# A minibinder for a WXG100 family protein

The target is a WXG100 family type VII secretion target from Lachnospiraceae.

Target sequence: MAGTELIIDDDYVNEMADFLNTRATNLQEGIDRYIQILDNIRRDAIKQGATADALDTFISYAKNLSNVVEELGQTAKETCNTFISDVDESDEFLF

Starting binder sequence: KNPVRKAIDKTIATLFSILKTVAKPVLKRVKKSKDATDKHVDLAKEAIKIAENGQKAAEETADLL

Here is the predicted structure of the unmutated complex.
């Protein structure tokens, strides 16, 4: 094993794919909790007025963001898995 | 050398920054609300922390690329 340079192998690439997928999952969980908090505050603490209306709009935006983060996480996982498979079988690079 | 993935992670960091930018005024409004309790103040603080942690996590991922 080379002591001063990164050696790319299946274990390293697979560990990176798992790391990235775990990060996406944790981000989605955070966004979901954030949305739950805003819903609670909207219902119980900011019940009416311009702030309440703006918060409703923003909660809808945050729900869309949660979906986008989920899709990005799956895309990143698929990209890493394809790279691992291609390297193992054909020595090709992901573009 | 994954410019698409780096751009995606930077976009995620920007989106969490927007969540943080919204949560701070929410906290201020909750502190002045007659209907709010200490639980609501704590929840608003948690929302800020979630947004900060999400932004930092996305920025760290982008830096790895």
């Amino acid at each position: 094993m080379a002591g001063t340079e990164l050696i790319i192998d299946d274990d390293y690439v697979n560990e990176m794919a798992d790391f990235l997928n775990t990060r996406a999952t944790n981000l989605q969980e955070g966004i979901d909790r954030y949305i739950q908090i805003l819903d609670n505050i909207r219902r119980d603490a900011i019940k009416q007025g311009a702030t309440a209306d703006a918060l409703d709009t923003f909660i809808s935006y945050a729900k869309n963001l949660s979906n986008v983060v989920e899709e990005l996480g799956q895309t990143a996982k698929e990209t890493c898995n394809t790279f691992i498979s291609d390297v193992d079988e054909s020595d090709e690079f992901l573009f | 050398k994954n410019p698409v993935r780096k751009a995606i992670d930077k976009t995620i960091a920007t989106l969490f920054s927007i969540l943080k930018t919204v949560a701070k005024p929410v906290l201020k409004r909750v502190k002045k609300s007659k209907d709010a309790t200490d639980k609501h103040v704590d929840l608003a603080k948690e929302a800020i922390k979630i947004a900060e942690n999400g932004q930092k996590a996305a920025e760290e991922t982008a830096d790895l690329l």

All structures and binding outcomes here are computational estimates, and none has been measured.

## p.Leu15Ile and p.Val22Gly

In helix 1 of the starting binder, our first reference, Leu15 rests against target Leu65 and Val22 against target Phe58. With p.Leu15Ile and p.Val22Gly, the binder is expected to bind more tightly, and this mutant becomes the reference.

Ile15 reaches target Val68 and Val69 as well as Leu65, while Gly22 only grazes target Tyr34 and Phe58. Isoleucine branches nearer the backbone and may fit this aliphatic patch better, though the pair alone cannot show which edit helps.

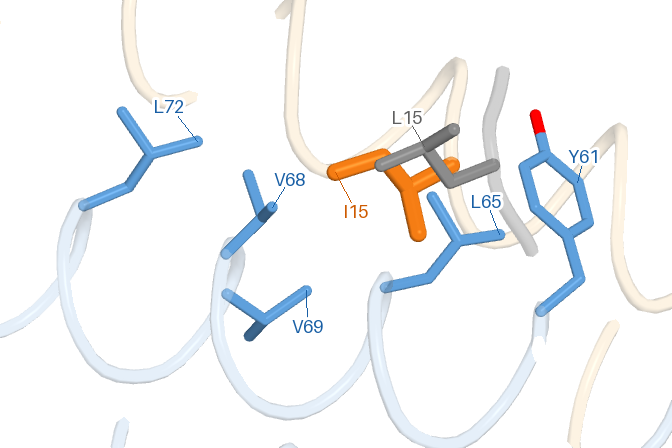
The p.Leu15Ile edit, with the old side chain gray, the new one orange and target residues, including Leu65, Val68 and Val69, blue. These views use one predicted model apiece and draw its polar contacts as dashes; a bond that most other predictions lack is treated as absent in the text.

## p.Ile15Leu

This edit keeps Gly22 but restores leucine where Ile15 meets target Leu65, Val68 and Val69. My guess from the prediction is that p.Ile15Leu weakens binding, so Ile15 stays.

Leucine retains only target Leu65, and binder Thr11 and Val26 lose packing, although binder Leu19 gains some. Because the two side chains are isomers, shape probably matters more than hydrophobicity here.

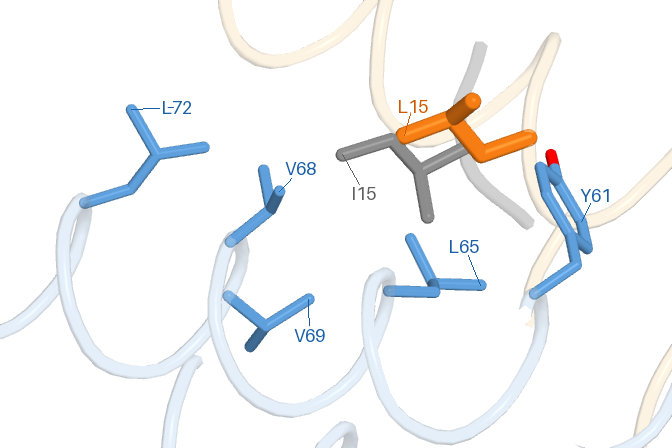
The p.Ile15Leu edit beside target Leu65, Val68 and Val69.

## p.Asp35Phe

Asp35, in the binder's connecting loop, lies against target Ala45 and Lys47. With p.Asp35Phe, the modelled binder may well bind much as before, and the reference stands.

Phenylalanine meets the same partners, suggesting that a ring adds little here. Elsewhere, helix 1 gains some contacts and loses others.

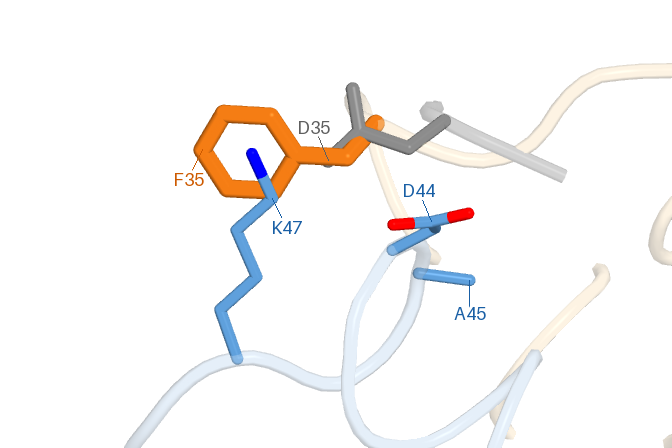
The p.Asp35Phe edit beside target Asp44, Ala45 and Lys47.

## p.Glu52Lys and p.Ala57Glu

In binder helix 2, Glu52 has no lasting target partner, while Ala57 makes a backbone hydrogen bond to target Arg23. With p.Glu52Lys and p.Ala57Glu, the binder is expected to bind far less tightly. Neither edit is kept.

The mutant cannot be placed reliably on the target. A charge at binder position 57, near target Leu27, may be costly to bury, but the charge reversal at 52 could also contribute.

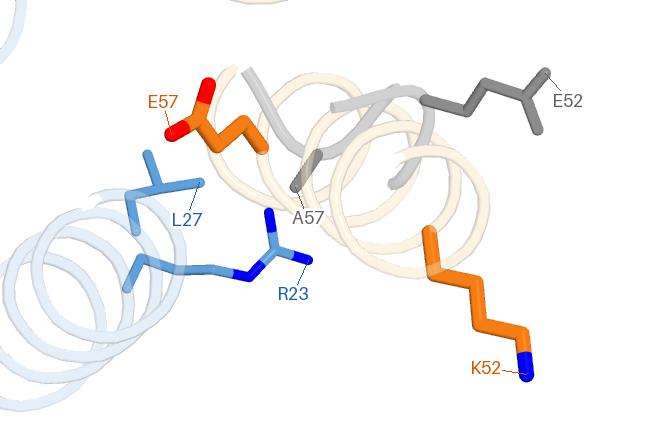
The p.Ala57Glu and p.Glu52Lys mutant laid onto the reference pose, with target Arg23 and Leu27.

## p.Glu46Tyr and p.Ala57Gln

Glu46, also in binder helix 2, forms a salt bridge with target Arg33 and touches target Ile37; Ala57 has its backbone bond to target Arg23. My reading of the prediction is that p.Glu46Tyr with p.Ala57Gln greatly weakens binding. The reference is unchanged.

No trustworthy bound structure emerges. A second long polar residue at position 57 casts suspicion on that chemistry, although the tyrosine's effect cannot be separated from it.

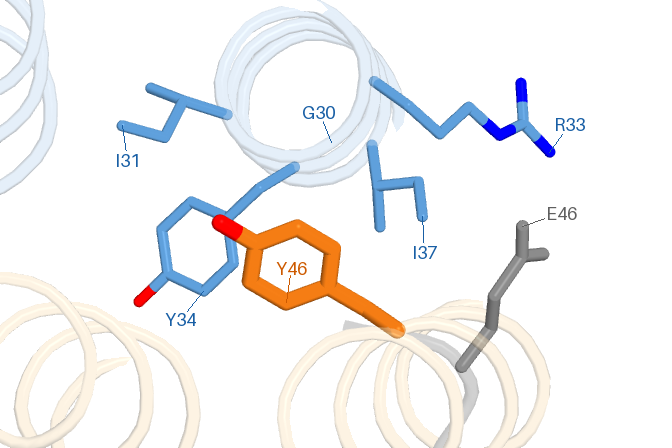
The p.Glu46Tyr edit, with the mutant laid onto the reference pose, near target Arg33, Tyr34 and Ile37.

## p.Ile18Val

Ile18 of binder helix 1 only brushes target Phe58, Tyr61 and Leu65. With p.Ile18Val, the modelled binder may well hold the target about as before, and the edit is set aside.

Valine skims the same residues. So loose a contact probably has little to lose with one carbon.

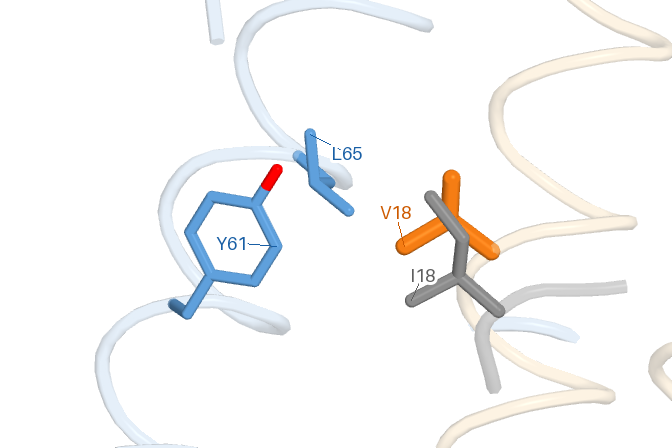
The p.Ile18Val edit near target Tyr61 and Leu65.

## p.Arg29Glu and p.Glu60Leu

Binder Arg29, in helix 1, leans on target Ile46 and Thr51, and binder Glu60, in helix 2, scarcely reaches target Arg23. With p.Arg29Glu and p.Glu60Leu, the binder is expected to bind about as tightly. Neither is carried forward.

Glu29 keeps target Thr51, and Leu60 remains marginal. Unless the effects cancel, neither charge seems important.

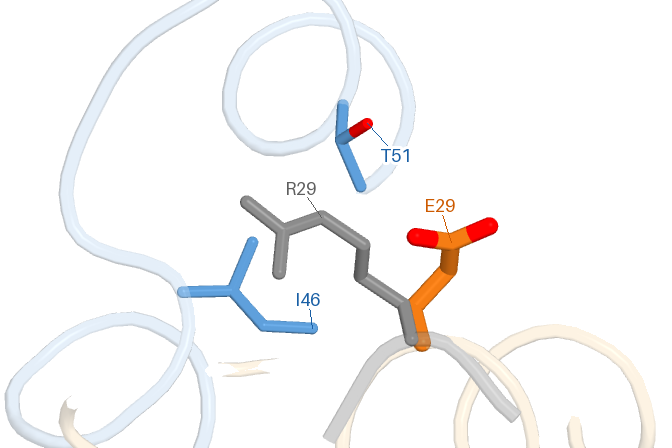
The p.Arg29Glu edit beside target Ile46 and Thr51.

## p.Ile8His

Ile8 of binder helix 1 sits against target Leu72. My guess from the model is that p.Ile8His leaves binding essentially unchanged, so Ile8 remains.

Histidine keeps that partner and adds target Thr75. The site appears to accept a more polar ring without rewarding it.

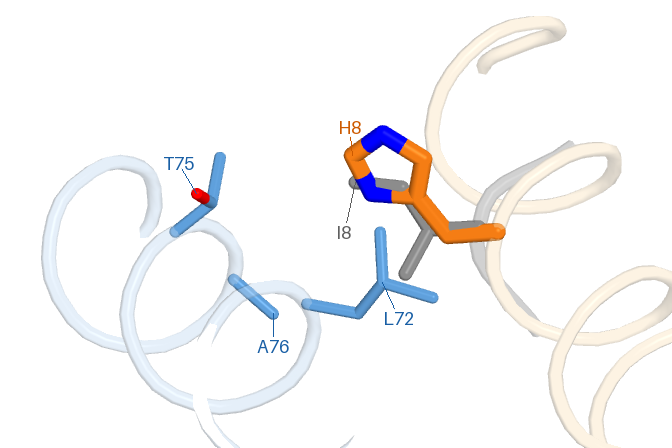
The p.Ile8His edit beside target Leu72, Thr75 and Ala76.

## p.Phe16Ile and p.Ala47Gly

Binder Phe16, in helix 1, covers target Leu27 and Ile31; binder Ala47, in helix 2, nestles against target Tyr34 and Ile37. With p.Phe16Ile and p.Ala47Gly, the modelled binder may well bind far less avidly. Both edits are dropped.

The complex is too uncertain for contacts to be read. Glycine removes a packing methyl group and tends to destabilize helices, a plausible cause, but isoleucine may also fit poorly at 16.

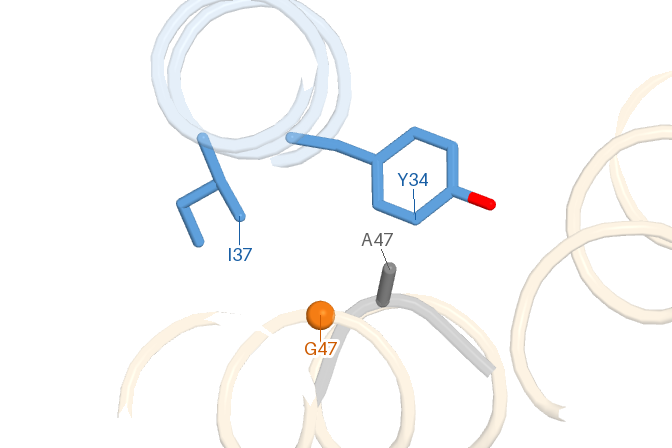
The p.Ala47Gly edit beside target Tyr34 and Ile37.

## p.Lys56Glu

Lys56 of binder helix 2 makes no persistent contact with the target. With p.Lys56Glu, the binder is expected to bind about as tightly, and the reference stands.

Glutamate finds no partner either, which probably explains why reversing the charge matters so little.

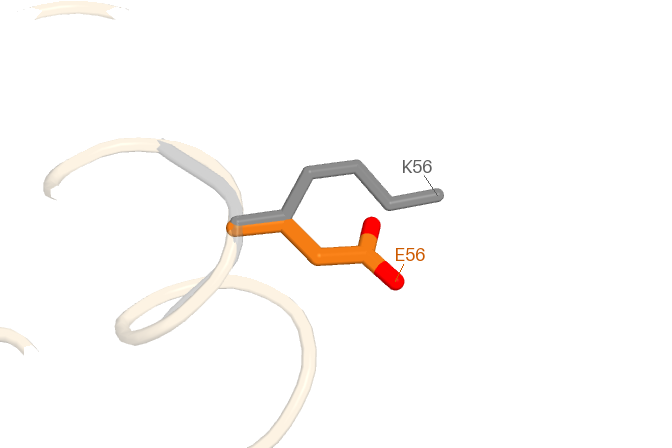
The p.Lys56Glu edit, with the old binder laid onto the new pose and no target residue close enough to draw.

## p.His40Lys

His40 of binder helix 2 rests on target Asp44 and Ala45. My guess from the prediction is that p.His40Lys weakens binding, so histidine stays.

Lysine gains a salt bridge to target Asp44 and a hydrogen bond to target Asn40, but leaves target Ala45, while binder Asp35 loses target Lys47. The new polar bonds must compete with water and may not repay the lost packing.

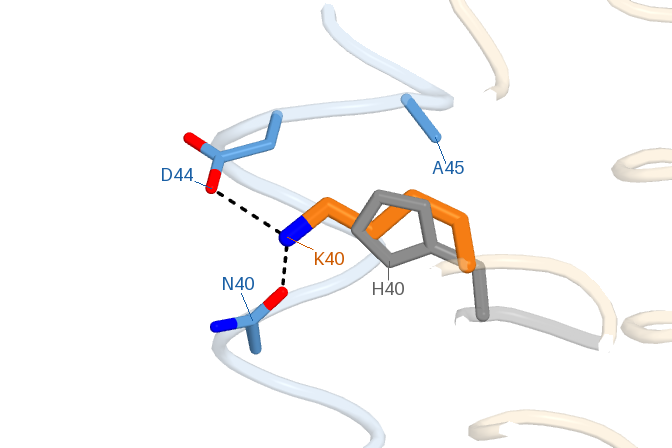
The p.His40Lys edit beside target Asn40, Asp44 and Ala45.

## p.Glu46Arg

This edit reverses the charge of binder Glu46, which pairs with target Arg33 and touches target Ile37. With p.Glu46Arg, the modelled binder may well bind more avidly, and it becomes the reference.

Arginine keeps the Ile37 contact without the salt bridge, which thus seems dispensable. Far away, the start of binder helix 1 gains contacts with target Met16 and Phe19, while other helix 1 contacts lapse. The local contacts do not explain the improvement.

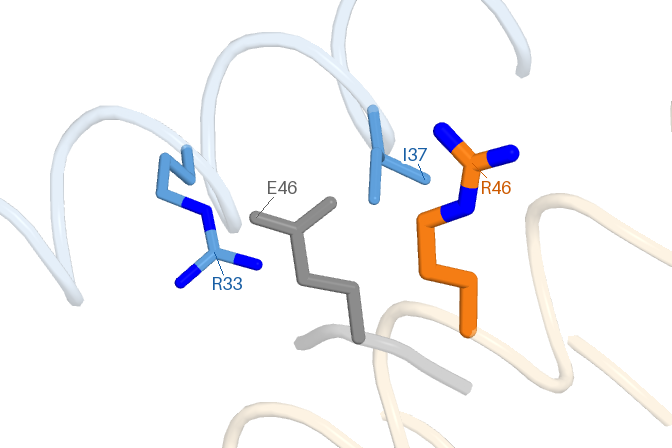
The p.Glu46Arg edit beside target Arg33 and Ile37.

## p.Val26Trp and p.Ile50Met

Binder Val26, in helix 1, touches target Ile41, and binder Ile50, in helix 2, meets target Arg33 and Tyr34. With p.Val26Trp and p.Ile50Met, the binder is expected to bind less tightly. Neither edit is kept.

Tryptophan spreads over target Ile46, Thr51, Ala54, Leu55 and Phe58, methionine keeps the old partners, and binder Arg46 loses target Ile37. The bulky ring may disturb the seating of the helices, or flexible methionine may cost more to immobilize.

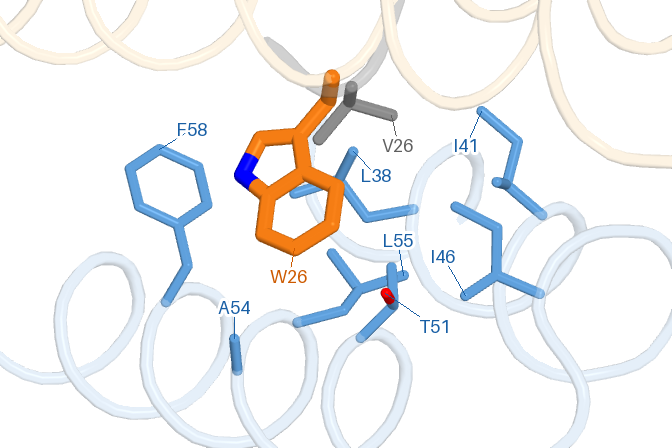
The p.Val26Trp edit among target Ile41, Ile46, Thr51, Leu55 and Phe58.

## p.Asp9Phe

Asp9 of binder helix 1 forms a salt bridge with target Arg23. My reading of the model is that p.Asp9Phe strengthens binding, and this mutant becomes the reference.

The ring lies against target Leu20, Arg23 and Leu27. Nearby, binder Arg5 and Ile8 leave target Phe19, the former bonding to target Thr79 and the latter meeting target Leu72 and Thr75. Covering the leucines and the arginine's aliphatic stem is probably worth more than the ion pair.

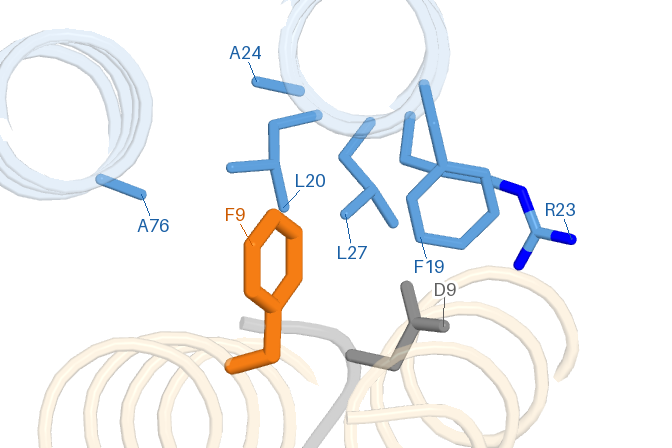
The p.Asp9Phe edit beside target Leu20, Arg23 and Leu27.

## p.Arg46Glu

With Phe9 in place, binder Arg46, which touches target Ile37, reverts to glutamate. With p.Arg46Glu, the modelled binder may well bind much as before, and Arg46 is retained.

The salt bridge to target Arg33 returns without evident benefit. Arginine's earlier advantage may therefore depend on the surrounding sequence.

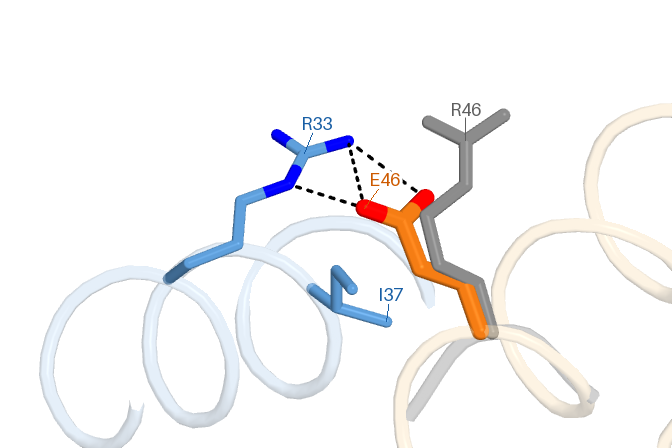
The p.Arg46Glu edit beside target Arg33 and Ile37.

## p.Phe16Gln

Binder Phe16 lies over target Leu27 and Ile31. With p.Phe16Gln, the binder is expected to bind about as tightly, and the reference stands.

Glutamine keeps target Ile31, while binder Ile12 takes up target Leu27, perhaps compensating. The ring seems dispensable here, which points tentatively to Gly47 in the earlier double mutant, although that design lacks Phe9.

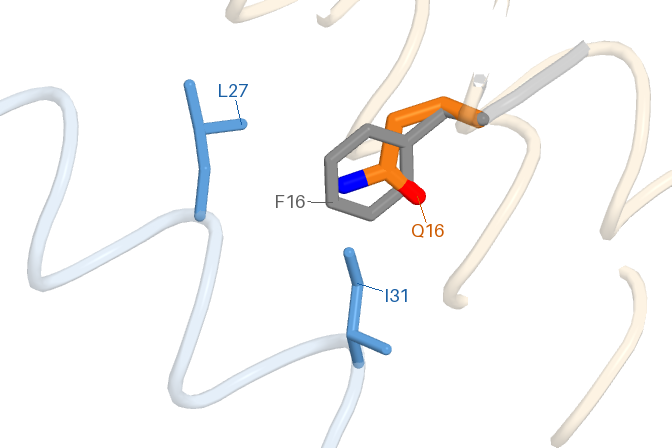
The p.Phe16Gln edit beside target Leu27 and Ile31.

## p.Arg5Trp and p.Ala51Met

Binder Arg5, in helix 1, touches target Leu20 and hydrogen-bonds to target Thr79; binder Ala51, in helix 2, abuts target Tyr34. My guess from the prediction is that p.Arg5Trp with p.Ala51Met weakens binding. Both are discarded.

Tryptophan adds target Met16, Ala76 and Cys80 but forfeits the hydrogen bond. Methionine reaches target Ile31, which binder Leu19 loses. Either the missing bond or crowding could be responsible.

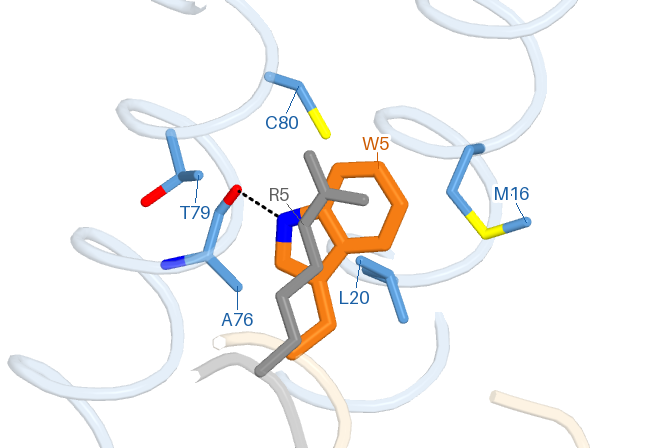
The p.Arg5Trp edit among target Met16, Leu20, Ala76, Thr79 and Cys80.

## p.Ile12Ala

Ile12 of binder helix 1 contacts target Val69 and Leu72. With p.Ile12Ala, the modelled binder may well bind about as avidly, and Ile12 stays.

Alanine only grazes target Leu27 and Leu72. The contacts do not explain why the lost packing costs so little.

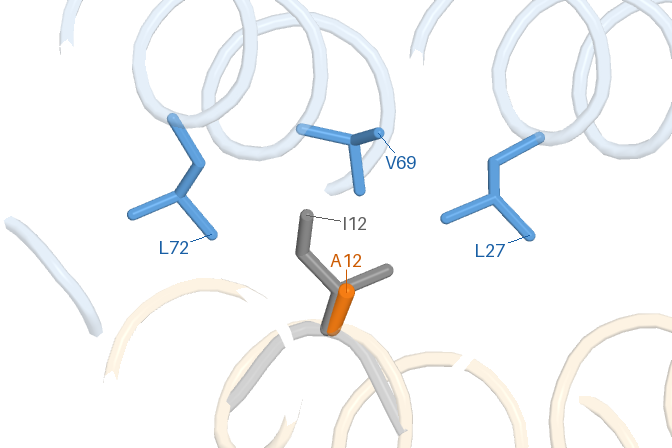
The p.Ile12Ala edit near target Leu27, Val69 and Leu72.

## p.Ala57Leu

In this reference, binder Ala57 lightly brushes target Arg23 and Leu27. With p.Ala57Leu, the binder is expected to bind about as tightly, and the edit is not adopted.

Leucine settles against both, so there is room for a larger side chain. If position 57 contributes to the losses with glutamate and glutamine, polarity is a likelier cause than size.

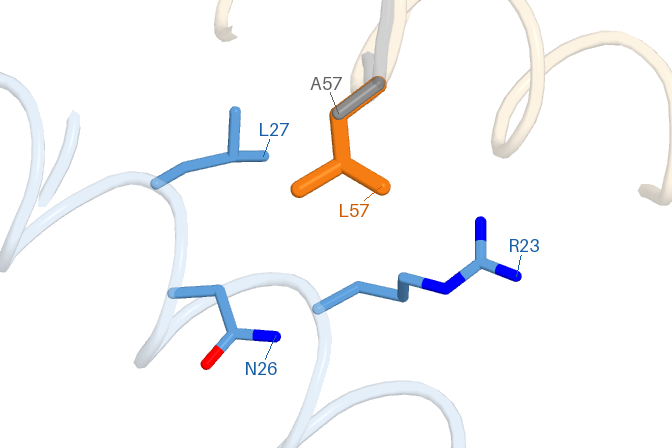
The p.Ala57Leu edit beside target Arg23, Asn26 and Leu27.

## The resulting design and the target's preferences

The best design carries p.Asp9Phe, p.Leu15Ile, p.Val22Gly and p.Glu46Arg, and is predicted to bind far more tightly than the start.

Final binder sequence: KNPVRKAIFKTIATIFSILKTGAKPVLKRVKKSKDATDKHVDLAKRAIKIAENGQKAAEETADLL

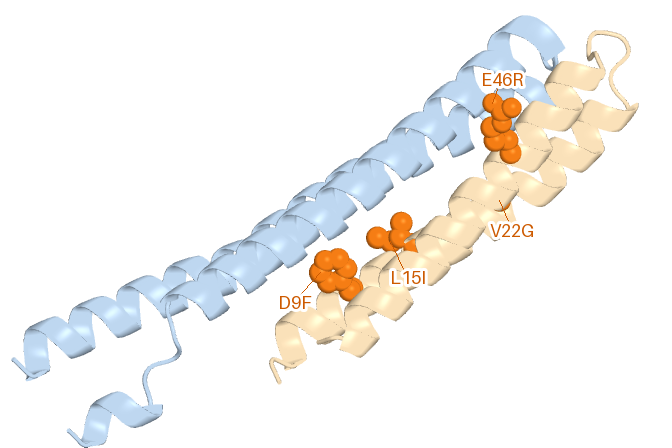
The whole final complex, with the target pale blue, the binder pale orange and side chains that differ from the start as orange spheres.

The predictions favor a well-fitted hydrophobic face on binder helix 1. The clearest preferences are phenylalanine over aspartate at 9, against target Leu20, Arg23 and Leu27, and isoleucine over leucine at 15, against target Leu65, Val68 and Val69. Binder Leu19 and the alanines at 23, 47 and 51 surround target Tyr34, while binder Val26 and Val30 cover target Ile41. Histidine is preferred to lysine at binder position 40. Gly22 is never tested alone, and Arg46 helps in only one background. Binder positions 8, 12, 16, 18, 29, 35, 56 and 60 each tolerate at least one substitution.

On the less certain evidence of paired edits, the predictions favor keeping binder Arg5 and Ala47, and avoiding bulk at 26 and 51 and long polar residues at 57. Overall, they favor snug nonpolar packing over added salt bridges or sheer side-chain size.